The starting design is a nanobody that lies across strands and helices of its target, a multisensor hybrid histidine kinase from Cyanobacteriota.

Target sequence, possibly a single domain: MQTKRILIIDDEETIQTVVQFGIKMAAGWEVFTASSGFEGIQAAQTAKPDAILLDVMMPDMDGIATFKELQSHSETEQIPVILLTAKAQTAEKRQFNDLGVSGVITKPFNSLDLPEQISRILHW

Starting nanobody: QVQLVESGGGVVQPGRSLRLSCAASGFTISDYNMGWYRQAPGKQRELVASIVVINDATYYADSVKGRFTISRDNSKNTMYLQMNSLKPEDTAVYYCAKARNGRSFGGRDVWGQGTQVTVSS

Modelled complex:
Amino acid sequence: MQTKRILIIDDEETIQTVVQFGIKMAAGWEVFTASSGFEGIQAAQTAKPDAILLDVMMPDMDGIATFKELQSHSETEQIPVILLTAKAQTAEKRQFNDLGVSGVITKPFNSLDLPEQISRILHW
Amino acid sequence: QVQLVESGGGVVQPGRSLRLSCAASGFTISDYNMGWYRQAPGKQRELVASIVVINDATYYADSVKGRFTISRDNSKNTMYLQMNSLKPEDTAVYYCAKARNGRSFGGRDVWGQGTQVTVSS
């Protein structure tokens, strides 16, 4: 059994809590949280997670800008990023995949399913 | 009861230094990510500096980088902000804040009452 380290970047504390609890209960993985793109970049550099769940829509720095910033630093560019989005249409998913993200998870989601979904996307 | 109490503010001339203290009670300060914020009149509260559980890593706003230093003394359960080379634009009420847990980078759940810093020219 290999414990994974997950960072969620999402400005909604309720989502952070639900994801933290669900991932811990389902797989026993360690979860870090950040409430903005700026704090998320700091957290990625400090906690060095195995994967990032990144909310597309945040007030201070949108998820696309945050993803590009993560790619610009050598210490974080290799960390796979999975976007969290309410935008489920085929054209939107293609746009996200063209950015080079590892995958997309549509809101709403069942947080107990997240470890299985992450593992499928990242081939864990 | 979880509580944060700031002290060390005052009125100083530009170029001088101040050291702010944030005494914590009801929790162990080293278990949580901690931060200093400030709010000038008519402005939004802004993050000034933070110190995180992982390796005591520190982060600073660009406006204070190189002049301010955040630290903590776990034996006294107290966080500090050393403010050097103070400028009039540093005038604000300074607050310390505790994150929800040691894995939260943001999400402050406990705030101090604030201490006034005034840099007069």

Residues are numbered sequentially along each chain, without an antibody numbering scheme. In the binder's CDR3, R103 and F105 both form backbone-to-backbone hydrogen bonds with target T33, on a strand. R103 also rests against target E30 and F32, making a salt bridge with E30, while F105 meets target A34, A43 and T46. Binder R100 pairs with the charge of target E13 and hydrogen bonds to target Q16 and T33. From CDR2, I54 sits against target F32, T46 and A47, and Y59 engages the target helix at Q42 and T46.

All structures and binding effects here are computed, and none has been tested by experiment.

## Variant 1: N101Y

In the N101Y variant, the predicted interaction is greatly weakened relative to the starting design. N101, in CDR3, only grazes target Q20, and with tyrosine there the binder cannot be placed reliably. The ring may be too bulky, but so faint an original contact does not explain the loss.

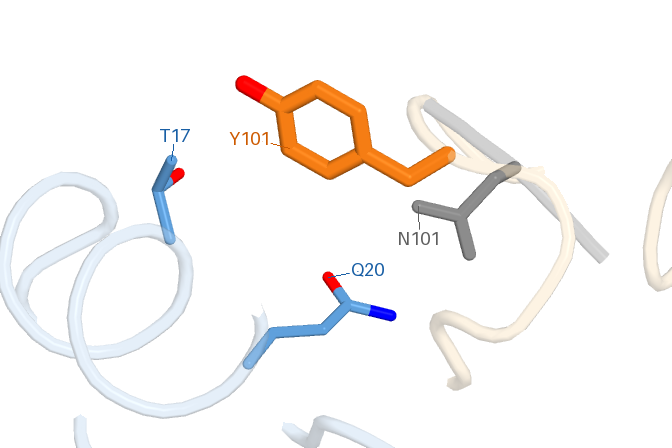
N101Y near target T17 and Q20, with the old side chain in gray, the new one in orange and target residues in blue. The close-ups each come from a single predicted structure, whose polar contacts are dashed; the text follows the consensus of the predictions, so the two can differ.

## Variant 2: R103Y

Here is the prediction for R103Y: binding is sharply down. Arginine offers a long chain to lay against target F32 and a positive tip for target E30. Tyrosine cannot supply that salt bridge, a plausible cause, although the model gives no dependable arrangement to inspect.

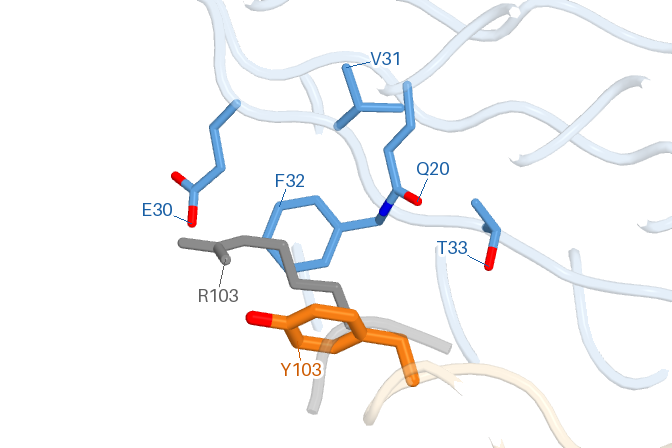
R103Y overlaid on the earlier pose, beside target E30, F32 and T33.

## Variant 3: A57R and R103N

Consider A57R with R103N, a pair expected to worsen binding. A57, in CDR2, lightly brushes target T46 and becomes long and charged, while position 103 loses the charge that complements target E30. The resulting complex is uncertain, and neither mutation can be blamed alone.

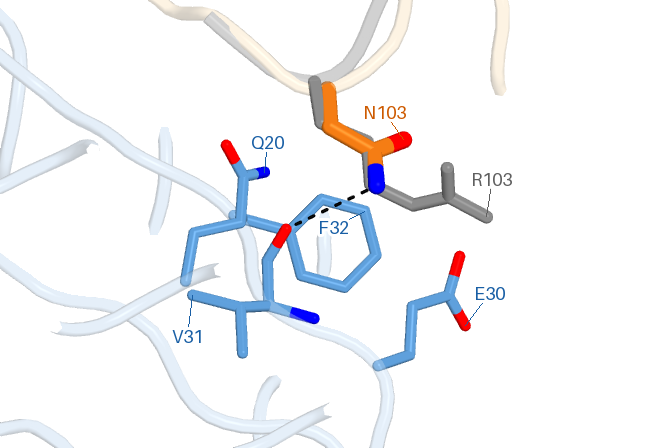
R103N with target Q20, E30, V31 and F32.

## Variant 4: R103I

If R103I goes ahead, the starting design is predicted to remain by far the better binder. Isoleucine could in principle suit target F32, but it is short, branched and offers target E30 no charge. No convincing placement emerges, suggesting that hydrophobicity alone cannot replace arginine.

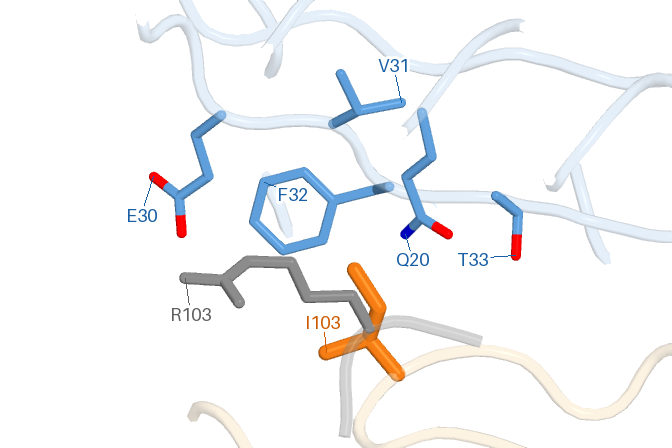
R103I superimposed on the earlier pose, near target E30, F32 and T33.

## Variant 5: Y59F and F105Y

Relative to the starting design, Y59F with F105Y seems to favor complex formation strongly in the model. In effect, a hydroxyl moves from CDR2 to CDR3. F59 gives up hydrogen bonds to the target's Q42 backbone and to T46, but lies against both residues. Y105 keeps the backbone bond to target T33, extends its packing to target E39 and Q42, and now hydrogen bonds to T46.

Elsewhere, the binder's framework L47 gains contact with target F38, and R100 loses its bond to target T33. Target T46 may be better served from position 105, though this variant cannot divide the credit. Both mutations are carried forward as the working design.

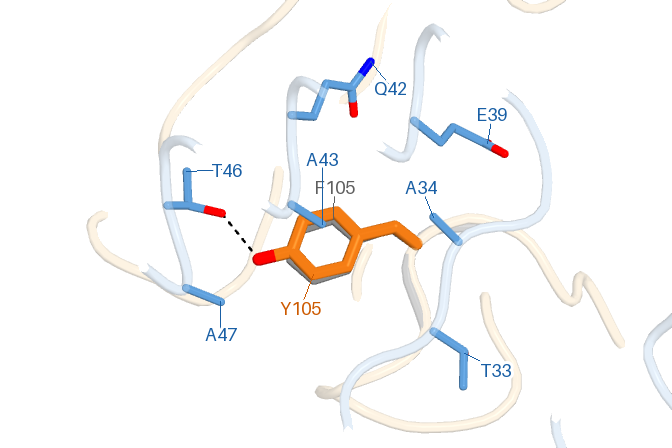
F105Y among target T33, A34, E39, Q42, A43 and T46.

## Variant 6: Y105F and R108F

Carrying Y105F and R108F, the nanobody is predicted to bind more weakly than the working design. F105 keeps the ring's packing and adds a backbone bond to target S35, but cannot hydrogen bond to target T46. In CDR3, R108 had a salt bridge with target E39, which F108 merely skims.

Binder L47 also loses target E39, and binder S50 its bond to target Q42. New packing of I54 on target F32 and R100 on target E13 apparently does not compensate.

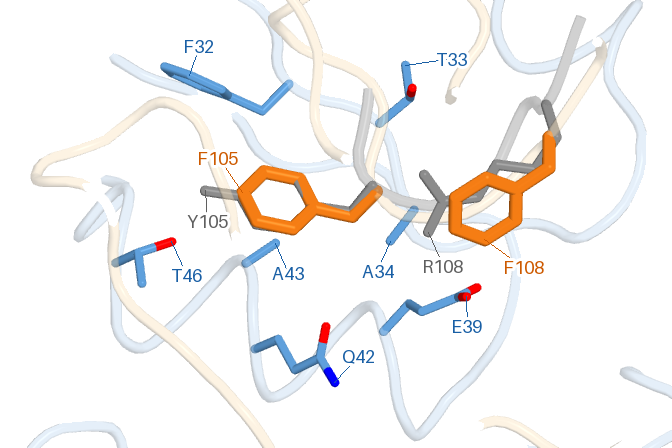
Y105F and R108F with target T33, E39, Q42 and T46.

## Variant 7: F59Y and R108P

With F59Y and R108P, the modeled interaction is greatly weakened. A hydroxyl returns to the ring beside target Q42 and T46, while proline removes the salt bridge to target E39 and restricts the CDR3 backbone. Either could matter, and there is no trustworthy structure to consult.

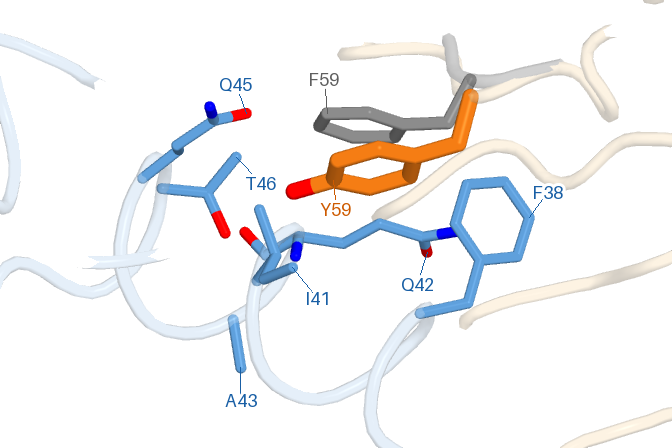
F59Y laid onto the earlier pose, facing target F38, Q42, Q45 and T46.

## Variant 8: S50G and G106R

The call for S50G with G106R is that predicted binding falls steeply. Glycine at CDR2 position 50 removes the hydroxyl that bonds to target Q42. G106, in CDR3, sits just within reach of target T33, S35 and E39, where arginine may lack room. The binder's position is unresolved, so both explanations are tentative.

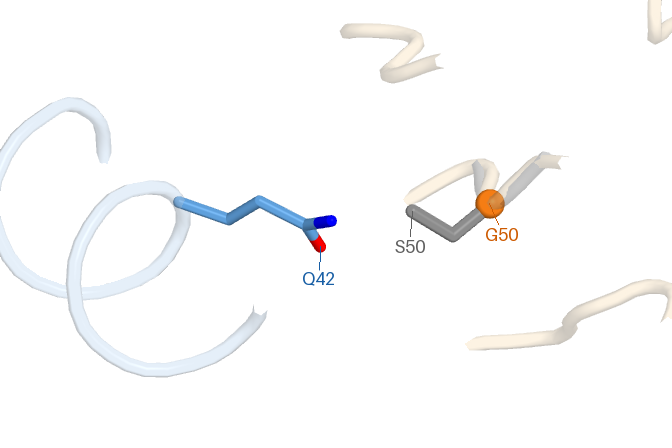
S50G overlaid on the earlier pose, next to target Q42.

## Variant 9: S104L and Y105V

Take S104L with Y105V, which together worsen computed binding considerably. S104 has only a glancing contact with target T33, whereas Y105 spans from that strand to target T46 on the helix. Valine probably cannot cover the distance, but no reliable complex forms in the model, and leucine may contribute too.

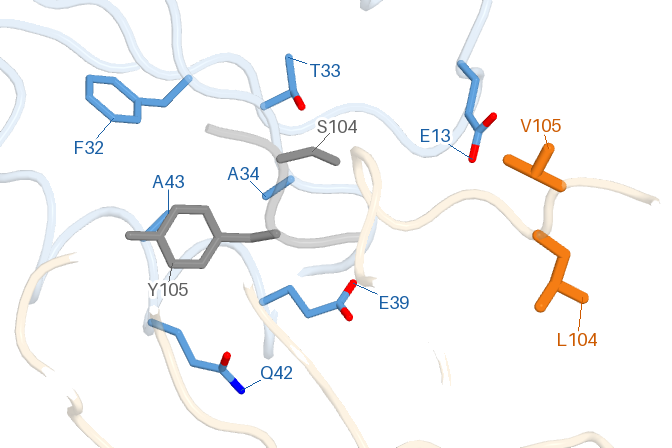
Y105V and S104L placed on the earlier pose, near target T33, A34, Q42 and A43.

## Variant 10: I54M

If I54M is made, the working design is expected to stay much the stronger binder. I54 nestles against target T46 and A47, while methionine retains only T46. A compact, branched side chain seems to fit here better than a flexible one of similar size.

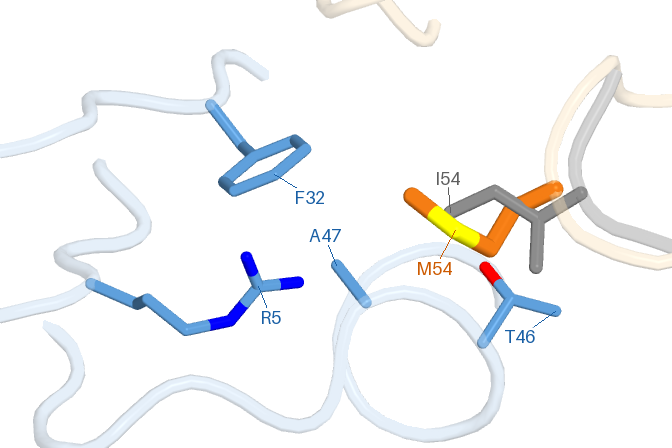
I54M with target R5, F32, T46 and A47.

## Variant 11: F59Y and Y105T

Compared with the working design, F59Y with Y105T is predicted to disfavor complex formation strongly. Threonine keeps a hydroxyl but lacks the ring that covers target A34, E39, Q42 and A43, and position 59 becomes more polar beside target T46. Lost reach is a reasonable guess, but the placement is doubtful and the two effects are entangled.

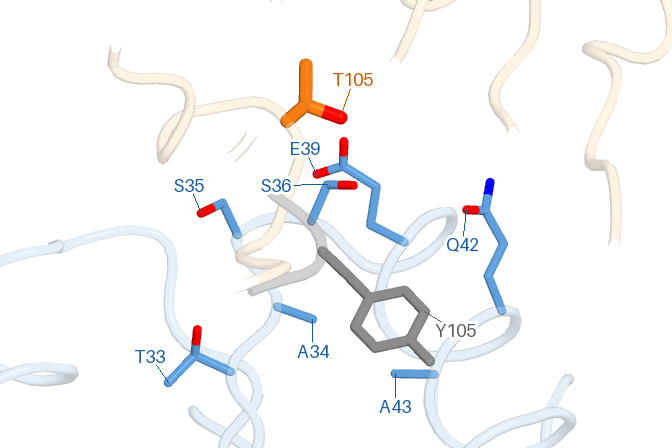
Y105T superimposed on the earlier pose, among target T33, A34, E39, Q42 and A43.

## Variant 12: A57H

Carrying A57H, the nanobody is probably a weaker binder than the working design, according to the model. Histidine packs against target T46, which alanine hardly reaches. The contacts do not explain the decline, a reminder that added contact need not help.

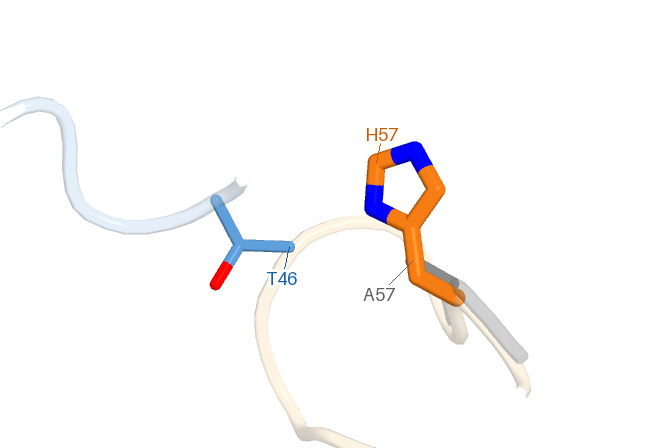
A57H beside target T46.

## Variant 13: F59Y and R103N

In the variant with F59Y and R103N, the predicted interaction is much weakened. Y59 keeps its packing, adds target F38 and hydrogen bonds to target Q45. N103 holds on to target F32 and T33 and bonds to the backbone of target V31, but loses both packing and salt bridge with target E30. Binder Y105 also slips off target E39. The new hydrogen bonds apparently fail to repay these losses.

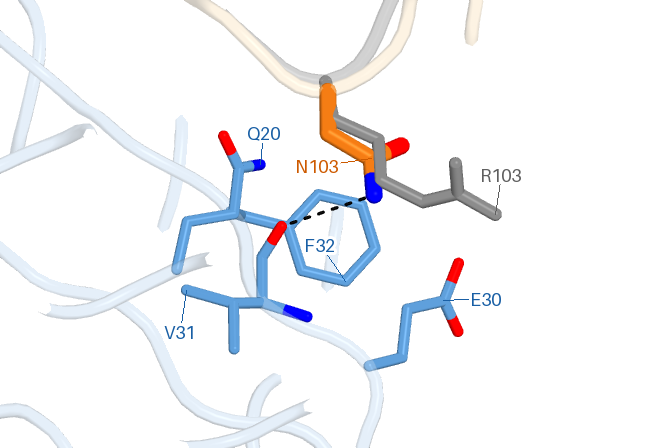
R103N alongside target Q20, E30, V31 and F32.

## Variant 14: A57N and F59T

Here is the forecast for A57N with F59T: binding is far down. N57 settles against target T46, while T59 touches target Q42 but no longer T46. Losing a ring that covers both helix residues may be costly, though the asparagine could share responsibility.

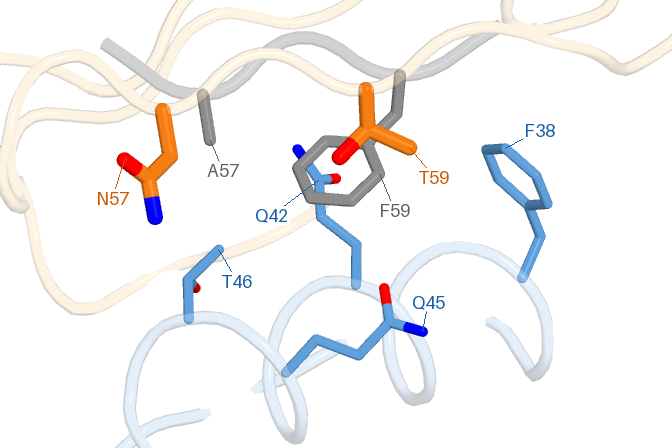
F59T and A57N with target F38, Q42, Q45 and T46.

## Variant 15: R108N

Consider R108N, which is predicted to improve binding. The salt bridge to target E39 disappears, and N108 only brushes target E13. Meanwhile, binder Y105 gains a backbone-to-backbone hydrogen bond with target S35. The benefit may therefore be indirect, with the smaller residue letting CDR3 settle more favorably. R108N joins Y59F and F105Y in the working design.

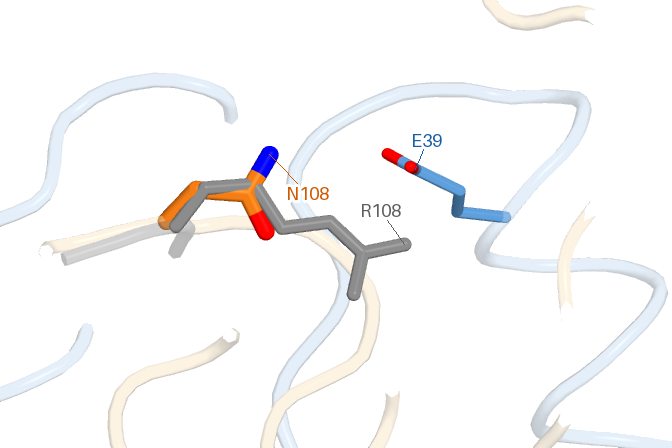
R108N near target E39.

## Variant 16: F59Y

If F59Y goes ahead alone, the working design is expected to remain the better binder by a wide margin. F59 rests on target Q42 and T46, and adding the hydroxyl leaves the binder without a dependable placement. This isolates a preference for phenylalanine in the present background. Its cause is unclear, since tyrosine finds hydrogen bond partners in the starting design and variant 13.

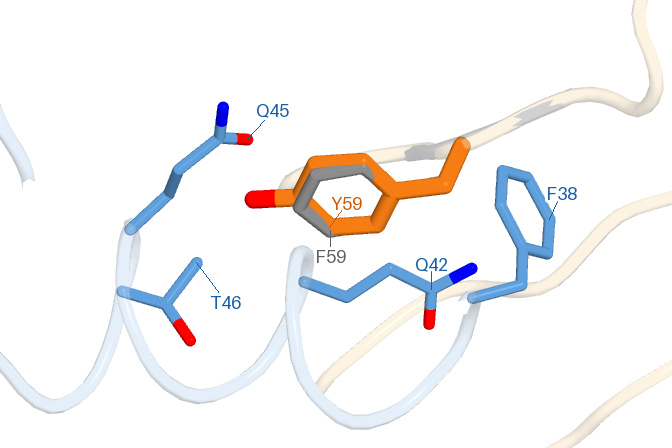
F59Y overlaid on the earlier pose, against target F38, Q42, Q45 and T46.

## Variant 17: S50D

Relative to the working design, S50D seems to disfavor the modeled complex strongly. Aspartate preserves serine's hydrogen bond to target Q42, but the binder shifts. Its framework Y37 loses a hydrogen bond to target E39, and L47 comes away from target F38 and E39. Extra bulk, or a negative charge near E39, may drive the movement.

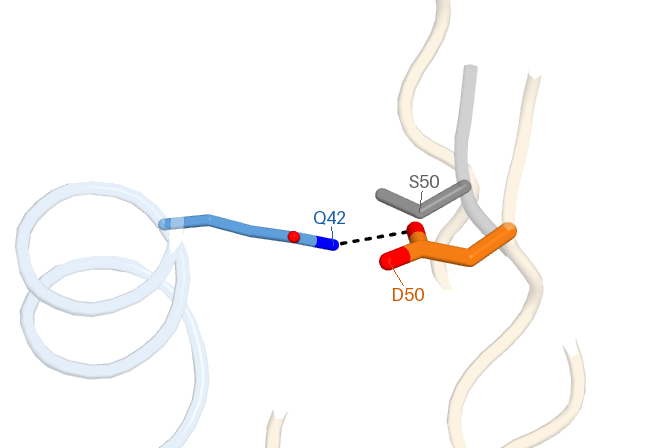
S50D beside target Q42.

## The final design and what the target wants

The best design overall carries Y59F, F105Y and R108N. It has a confidently modeled interface and is predicted to bind far better than the start.

Final sequence: QVQLVESGGGVVQPGRSLRLSCAASGFTISDYNMGWYRQAPGKQRELVASIVVINDATFYADSVKGRFTISRDNSKNTMYLQMNSLKPEDTAVYYCAKARNGRSYGGNDVWGQGTQVTVSS

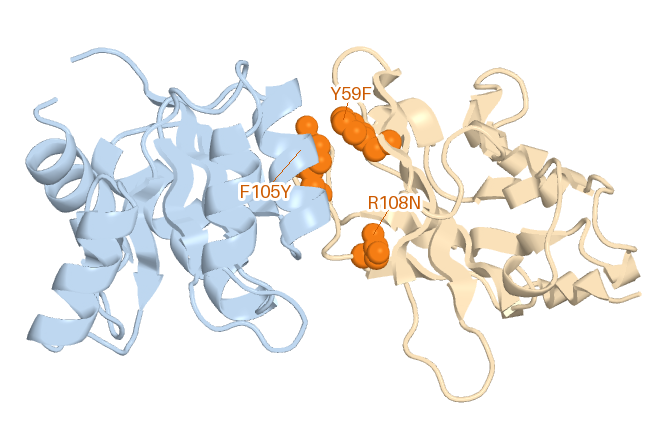
The final complex, with the target in pale blue, the binder in pale orange and the side chains from Y59F, F105Y and R108N as orange spheres.

The predictions favor a CDR3 whose backbone pairs with target T33 and S35 while its side chains reach outward. At binder position 105 they favor tyrosine, with a ring to cover target A34, E39, Q42 and A43 and a hydroxyl for T46, although this position never changes in isolation. At 103 they favor arginine, which complements target E30 and F32. Binder R100 engages target E13 and Q16, with alternatives untested. At 108, asparagine is preferred to arginine despite the lost salt bridge.

Along the target helix from F38 to A47, the predictions favor phenylalanine at binder position 59, branched isoleucine at 54, small alanine at 57 and neutral serine at 50, with framework Y37 and L47 staying in contact.

They argue against removing the charge at binder position 103, shrinking the rings at 59 or 105, restoring the hydroxyl at 59, or placing methionine at 54, aspartate at 50 or tyrosine at 101. Bulk at 104 or 106 and proline or phenylalanine at 108 also look unpromising, though that evidence comes only from paired mutations.